# Mutating a minibinder against a fungal filament domain protein

The target was the filament domain containing protein from *Pyrenophora tritici-repentis*, possibly represented here by a single domain.

Target sequence: MRCKVPGTIDKTYVDTLLSHKRKRTDEDESELLRLRNDRVNLLVQYQTLNKENAKLEQKIKEHEETIDKTATALTIYAEAMEACKPIILDAMESKFLAEMRGSNADDEARMAKAKEKAEAEYKTKFEVSEITVHAPVFVRNRGMDD

Starting minibinder: SEEEKEKILDEILNILIKALKNPGYAEFLADLMERFKQSLKESTDDPEVLEKFKNTVRKVLKKYQ

All structures were computer models, and the effects on binding were predicted by scoring their interfaces, not measured.

## Step 1: Phe28 to Tyr

Changing Phe28 to Tyr, in the binder's second helix, was predicted to be neutral. The phenylalanine had rested against the target's Pro136, while the tyrosine only grazed Pro136 and Thr132. Tyrosine keeps the aromatic ring and adds a hydroxyl, which apparently found nothing useful to do. The starting design remained the baseline.

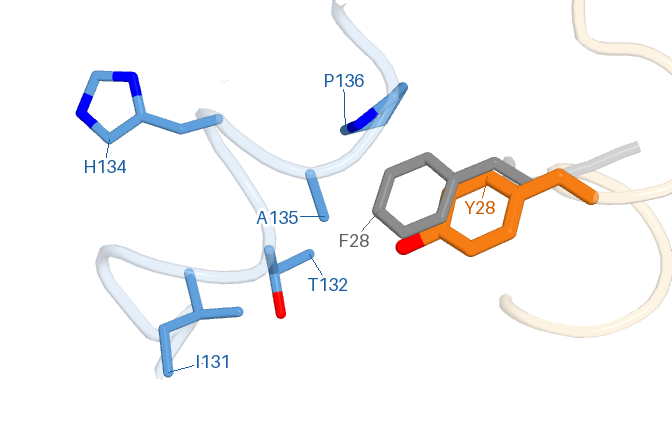
Phe28 to Tyr near the target's Thr132 and Pro136, with the old side chain in gray, the new one in orange and target residues in blue. These views use one predicted model apiece and draw its polar contacts as dashes; only those that persist from model to model count as bonds in the text.

## Step 2: Ser43 to Pro

The predicted effect of Ser43 to Pro was negative. In the binder's second helix, the serine had touched the target's Met92 and Phe126. The variant could not be placed reliably on the target, so its contacts are unknown. Proline lacks the backbone hydrogen that a helix uses for bonding, and may have distorted this segment.

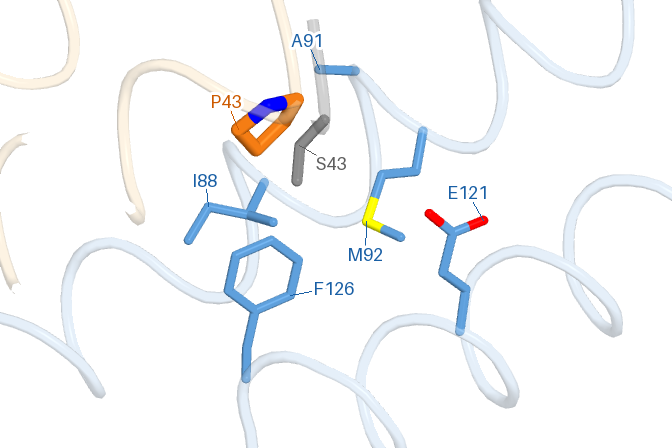
Ser43 to Pro, with the target's Ile88, Met92 and Phe126.

## Step 3: Lys63 to Tyr

With Lys63 to Tyr, in the binder's third helix, the modelled interaction got weaker. The lysine had formed a salt bridge with the target's Glu79, whereas the tyrosine found no consistent partner. The likely cost was the loss of a positive charge on a flexible chain that could reach the carboxylate.

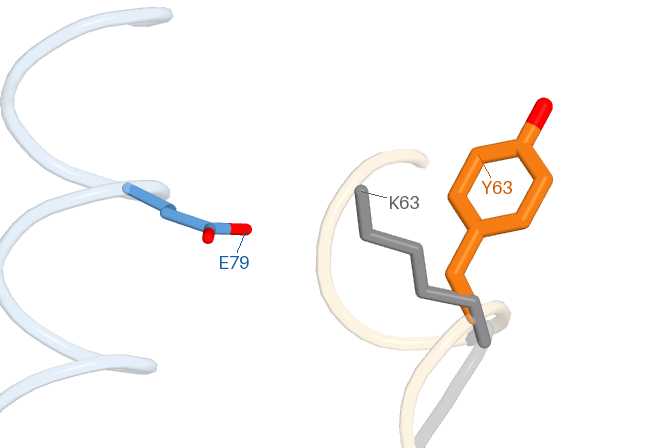
Lys63 to Tyr beside the target's Glu79.

## Step 4: Ser43 to Gly

Ser43 to Gly was inferior to the baseline by the score. No dependable model of the complex emerged. Glycine has no side chain to offer the target's Met92 and Phe126, and it also makes a helix more flexible. Either change could have contributed.

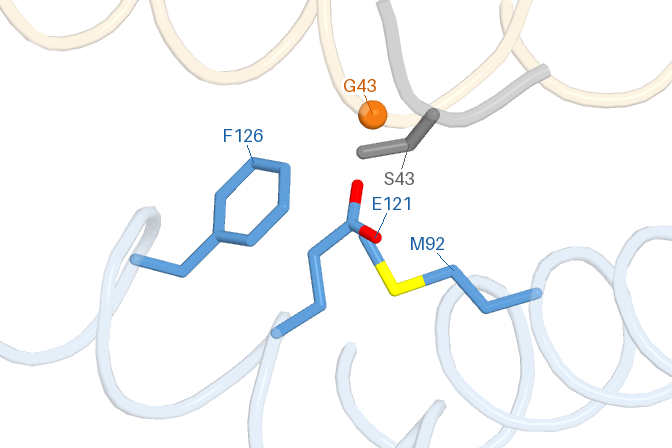
Ser43 to Gly, with the target's Met92, Glu121 and Phe126.

## Step 5: Leu40 to Lys

Mutating Leu40 to Lys was predicted to be strongly deleterious. The leucine, in the binder's second helix, had lain against the ring of the target's Phe126, and without it the binder's placement became uncertain. Lysine probably spoiled a close nonpolar fit, while bringing a charge that is costly to shield from water.

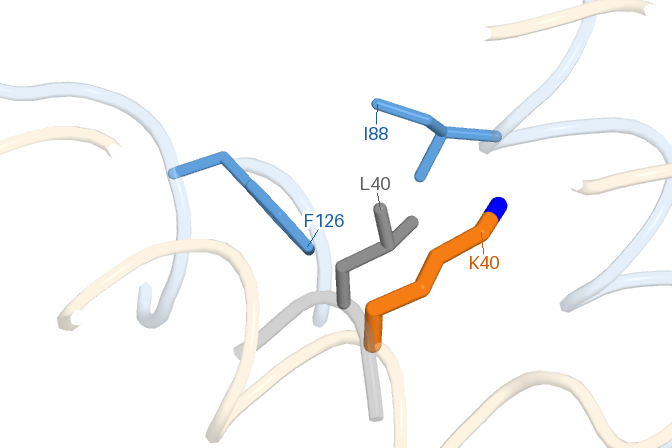
Leu40 to Lys near the target's Ile88 and Phe126.

## Step 6: Lys52 to Arg

Lys52 to Arg, in the binder's third helix, made the modelled interaction much stronger. Both side chains leaned against the target's Ile87, so the contacts do not explain the gain. Arginine keeps the positive charge but spreads it over a broad, flat group, which may have suited this surface better. The Arg52 design became the baseline.

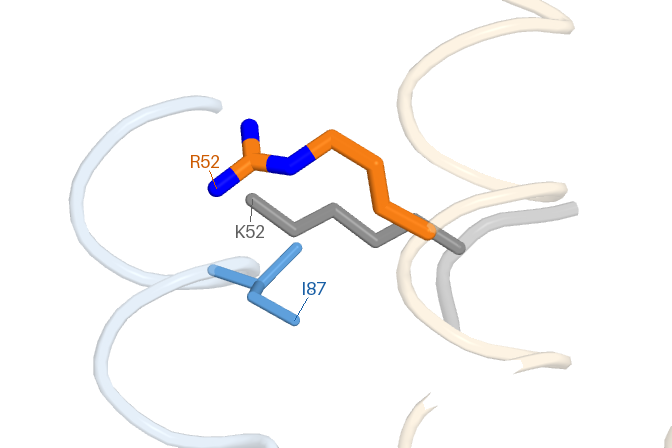
Lys52 to Arg beside the target's Ile87.

## Step 7: Tyr64 to Glu

Tyr64 to Glu had a large negative predicted effect. Near the end of the binder's third helix, the tyrosine had covered the target's Ile76 and hydrogen bonded to its Glu79. The variant had no trustworthy bound arrangement. Glutamate would cover a nonpolar side chain poorly and could repel the target's Glu79, plausibly undoing both roles at once.

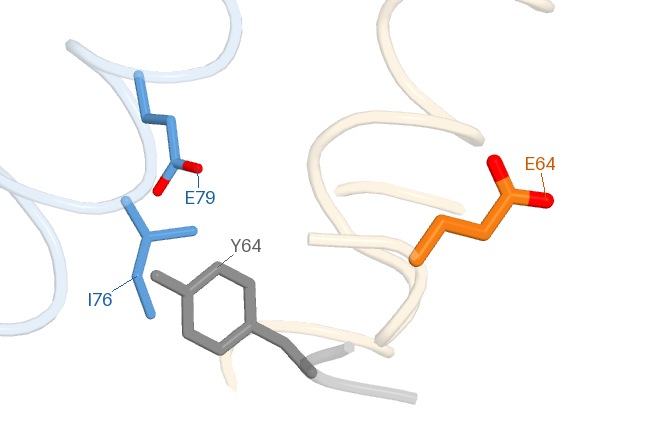
Tyr64 to Glu with the target's Ile76 and Glu79, the variant superimposed on the earlier design's pose.

## Step 8: Phe28 to Thr

Replacing Phe28 with Thr weakened the modelled interaction. In this baseline the ring lay against the target's Leu74 and Ile131, but the threonine made no lasting contact. The binder also moved: its Val60 traded the target's Ala83 for Ala80, and its Tyr64 came to rest against the target's Glu79. Since tyrosine had been tolerated here, the position seemed to need the reach of a large side chain.

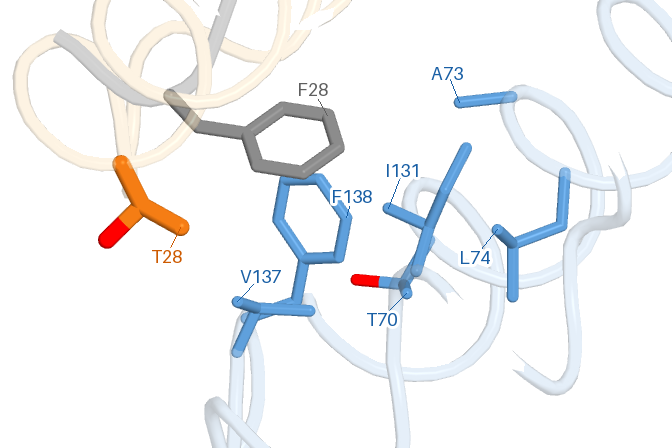
Phe28 to Thr, with target residues including Leu74 and Ile131.

## Step 9: Phe53 to Ile

Phe53 to Ile, in the binder's third helix, left the score essentially unchanged. The phenylalanine had nestled among the target's Met81, Cys84 and Ile88. The isoleucine met the target's Ile87 instead, and the binder's Leu29 picked up the target's Ala73. These new nonpolar contacts may have offset the lost ones, but with no net gain the baseline kept Phe53.

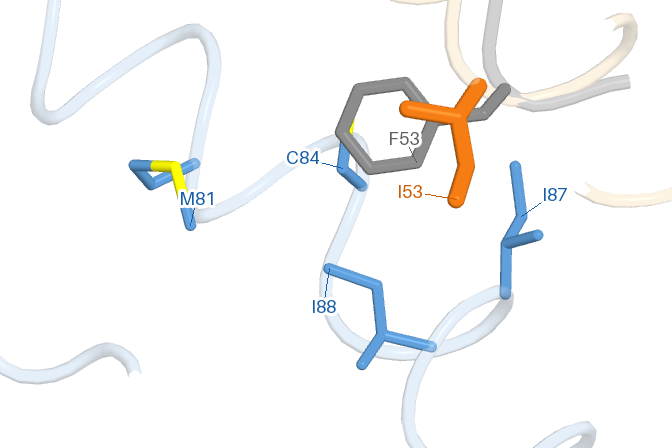
Phe53 to Ile among the target's Met81, Cys84, Ile87 and Ile88.

## Step 10: Arg52 to Met

By the score, Arg52 to Met was far inferior. Methionine still touched the target's Ile87, and the binder even gained contacts, from its Met33 to the target's Tyr77 and from its Tyr64 to the target's Glu79. The contacts therefore do not account for the drop. Having outperformed both charged lysine and nonpolar methionine, arginine seemed to offer something particular to its guanidinium group.

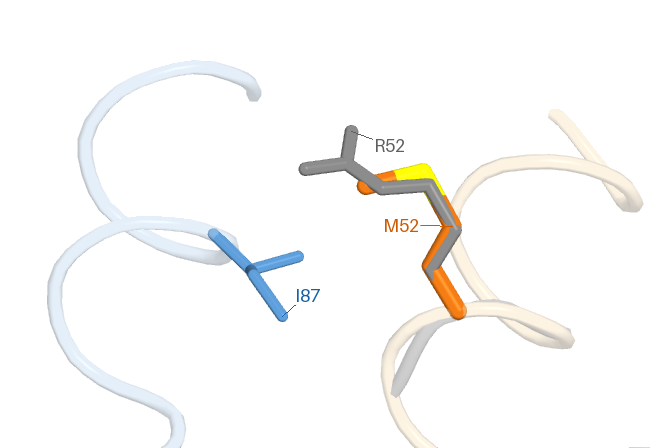
Arg52 to Met beside the target's Ile87, the old binder superimposed on the new pose.

## Step 11: Glu42 to Asp

Shortening Glu42 to Asp, in the binder's second helix, was predicted to be highly deleterious. Aspartate kept the backbone hydrogen bond to the target's Lys95 and the salt bridge with its Lys125, but no longer lay snugly against that lysine. The binder's Ser39 also lost its hydrogen bond to the target's Lys125 backbone, and its Thr56 parted from the target's Ile87. The shorter chain may have held the salt bridge at the expense of the surrounding fit.

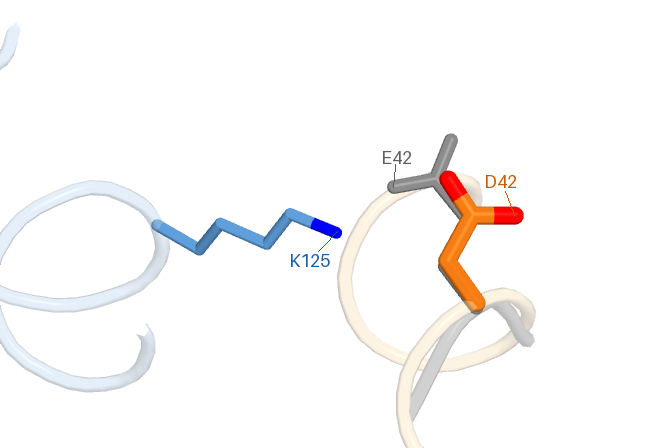
Glu42 to Asp beside the target's Lys125.

## Step 12: Leu40 to Ile

The modelled interaction got much weaker with Leu40 to Ile. Isoleucine still reached the target's Phe126, but the binder's Ser43 lost touch with that ring, while its Tyr64 gained contact with the target's Glu79. Isoleucine is the same size as leucine but branches closer to the backbone. Taken with the lysine result, this suggested that the position needed leucine's shape as well as its nonpolar character.

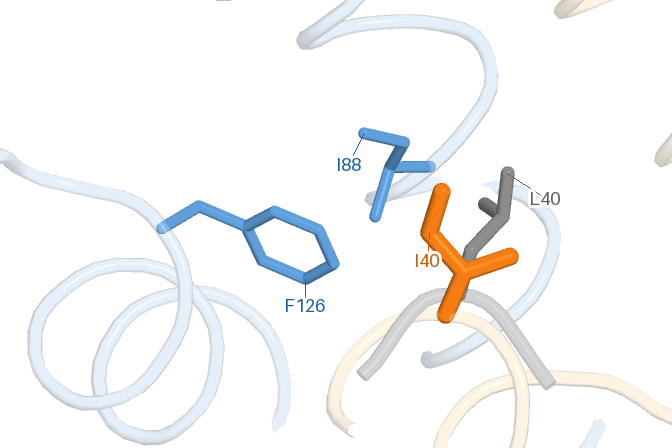
Leu40 to Ile near the target's Ile88 and Phe126.

## Step 13: Glu42 to Thr

For Glu42 to Thr, the predicted effect was negative. Threonine hydrogen bonded with the target's Lys125, including through the backbone, but gave up the salt bridge and the bond to the target's Lys95. It cost less than aspartate had, so charge alone could not explain the position. Glutamate's combination of length and charge was the likelier advantage.

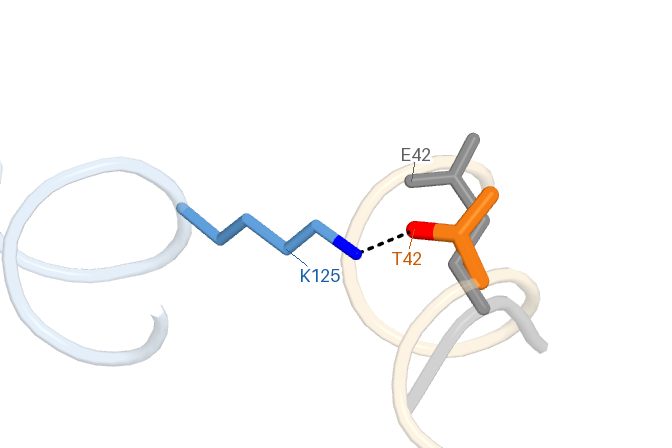
Glu42 to Thr beside the target's Lys125.

## Step 14: Ser43 to Asp

Ser43 to Asp proved markedly inferior by the score. Aspartate touched the target's Ala91 and Met92 and formed a salt bridge with its Lys95, but left Phe126 and sat near the negatively charged Glu121. The binder settled differently, gaining contacts through its Val60 and Tyr64 while losing those from Leu20 to the target's Ile76, Tyr25 to the target's Thr66, and Ser39 to the target's Lys125 backbone. Repulsion and a charge in largely nonpolar surroundings probably outweighed the new salt bridge.

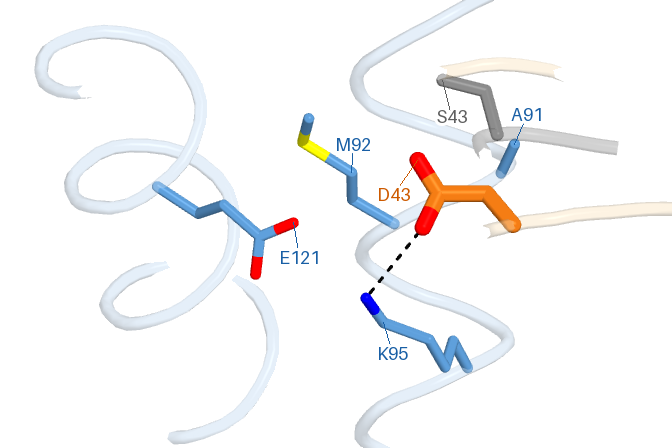
Ser43 to Asp with the target's Ala91, Met92, Lys95 and Glu121, the old binder superimposed on the new pose.

## Step 15: Ser43 to Met

Ser43 to Met was predicted to be beneficial. Methionine kept the serine's contacts with the target's Met92 and Phe126 and extended to Ile88 and Ala91. Elsewhere, the binder's Tyr25 gained the target's Phe138, while its Arg52 and Thr56 drew away from the target's Ile87. A long, flexible, nonpolar chain seemed to fill a hollow that proline, glycine and aspartate could not. The design carrying Arg52 and Met43 became the baseline.

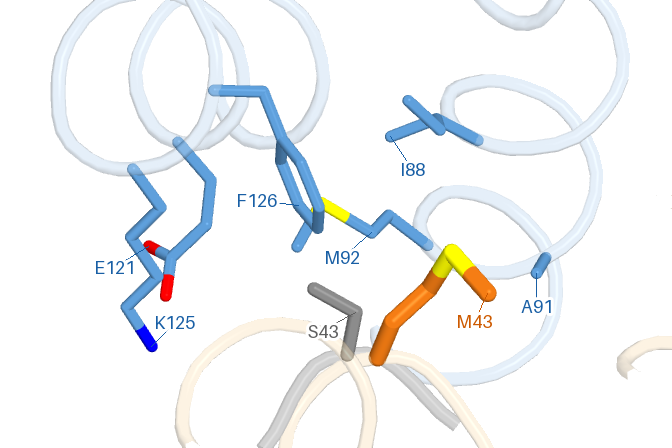
Ser43 to Met among the target's Ile88, Ala91, Met92 and Phe126.

## Step 16: Leu20 to Met

Leu20 to Met, in the binder's first helix, had no appreciable predicted effect. Methionine retained the target's Ala73 and Tyr77 but lost Ile76. The binder's Tyr25 exchanged contact with the target's Phe138 for a backbone hydrogen bond to Thr70, and the binder's Leu29 and Val57 reached the target's Ala73 and Ala80, respectively. The changes apparently balanced out, and Leu20 stayed.

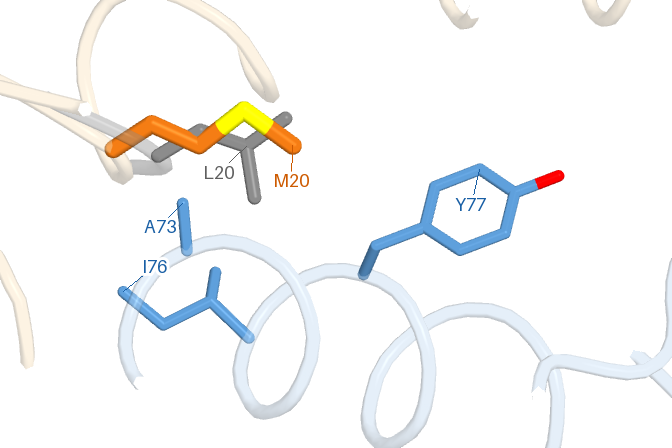
Leu20 to Met near the target's Ala73, Ile76 and Tyr77.

## Step 17: Glu42 to Tyr

Glu42 to Tyr greatly weakened the modelled interaction. The glutamate had paired with the target's Lys125 despite lying near its Glu121. Tyrosine gave up that salt bridge, hydrogen bonded to both residues, and pressed against the target's Met92, Lys95 and Phe126. The binder was repositioned, with new contacts from its Phe28, Arg35 and Ser39. However, its Phe36 and Leu40 lost the target's Phe126, and its Ser39 lost the backbone bond to the target's Lys125. The bulky ring seemed to win its own contacts by displacing more valuable ones.

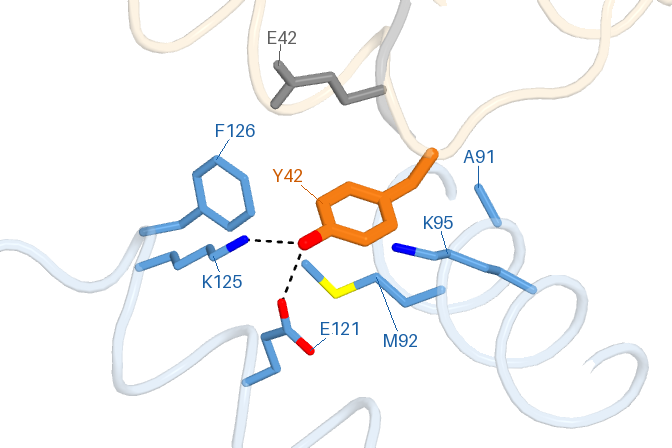
Glu42 to Tyr, with the target's Met92, Lys95, Glu121, Lys125 and Phe126.

## The resulting design

The best design combined Lys52 to Arg with Ser43 to Met. It was far superior to the start by the score, and its interface was modelled with confidence.

Final sequence: SEEEKEKILDEILNILIKALKNPGYAEFLADLMERFKQSLKEMTDDPEVLERFKNTVRKVLKKYQ

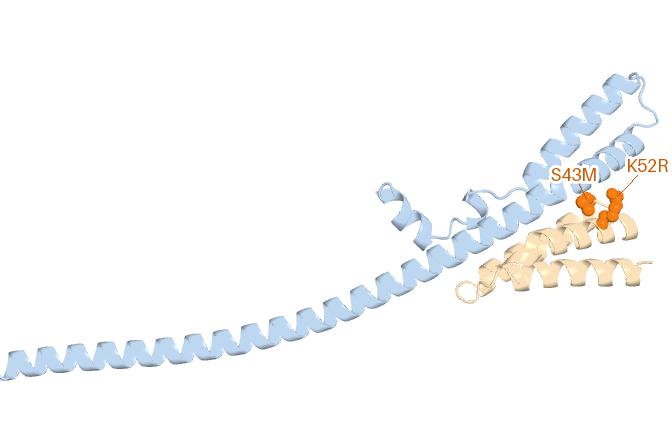
The final complex, with the target in pale blue, the binder in pale orange and the mutated side chains, Met43 and Arg52, as orange spheres.

## What this target wants from a binder

The predictions favored close nonpolar packing around the target's Phe126, supplied by the binder's Phe36, Leu40 and Met43. Position 40 preferred leucine even to its isomer, and position 43 did best with a long nonpolar chain that also reached the target's Ile88, Ala91 and Met92. Along the target's helical surface, binder position 28 favored an aromatic ring, while positions 20 and 53 each accepted another sizeable nonpolar residue.

The favored polar contacts centered on two target residues. Lys125 was best met by the binder's Glu42 and Ser39, and Glu79 by the binder's Lys63 and Tyr64, whose ring also covered the target's Ile76. Arginine was strongly favored at binder position 52, although the reason remained unclear and its contact with the target's Ile87 was absent from the final model.

The predictions argued against lysine at binder position 40, acids at 43 or 64, proline or glycine at 43, and giving up the charge at 63. They also disfavored shortening or enlarging Glu42. New contacts were no guarantee of a stronger predicted interaction, especially when they disturbed the fit around the target's Lys125 and Phe126.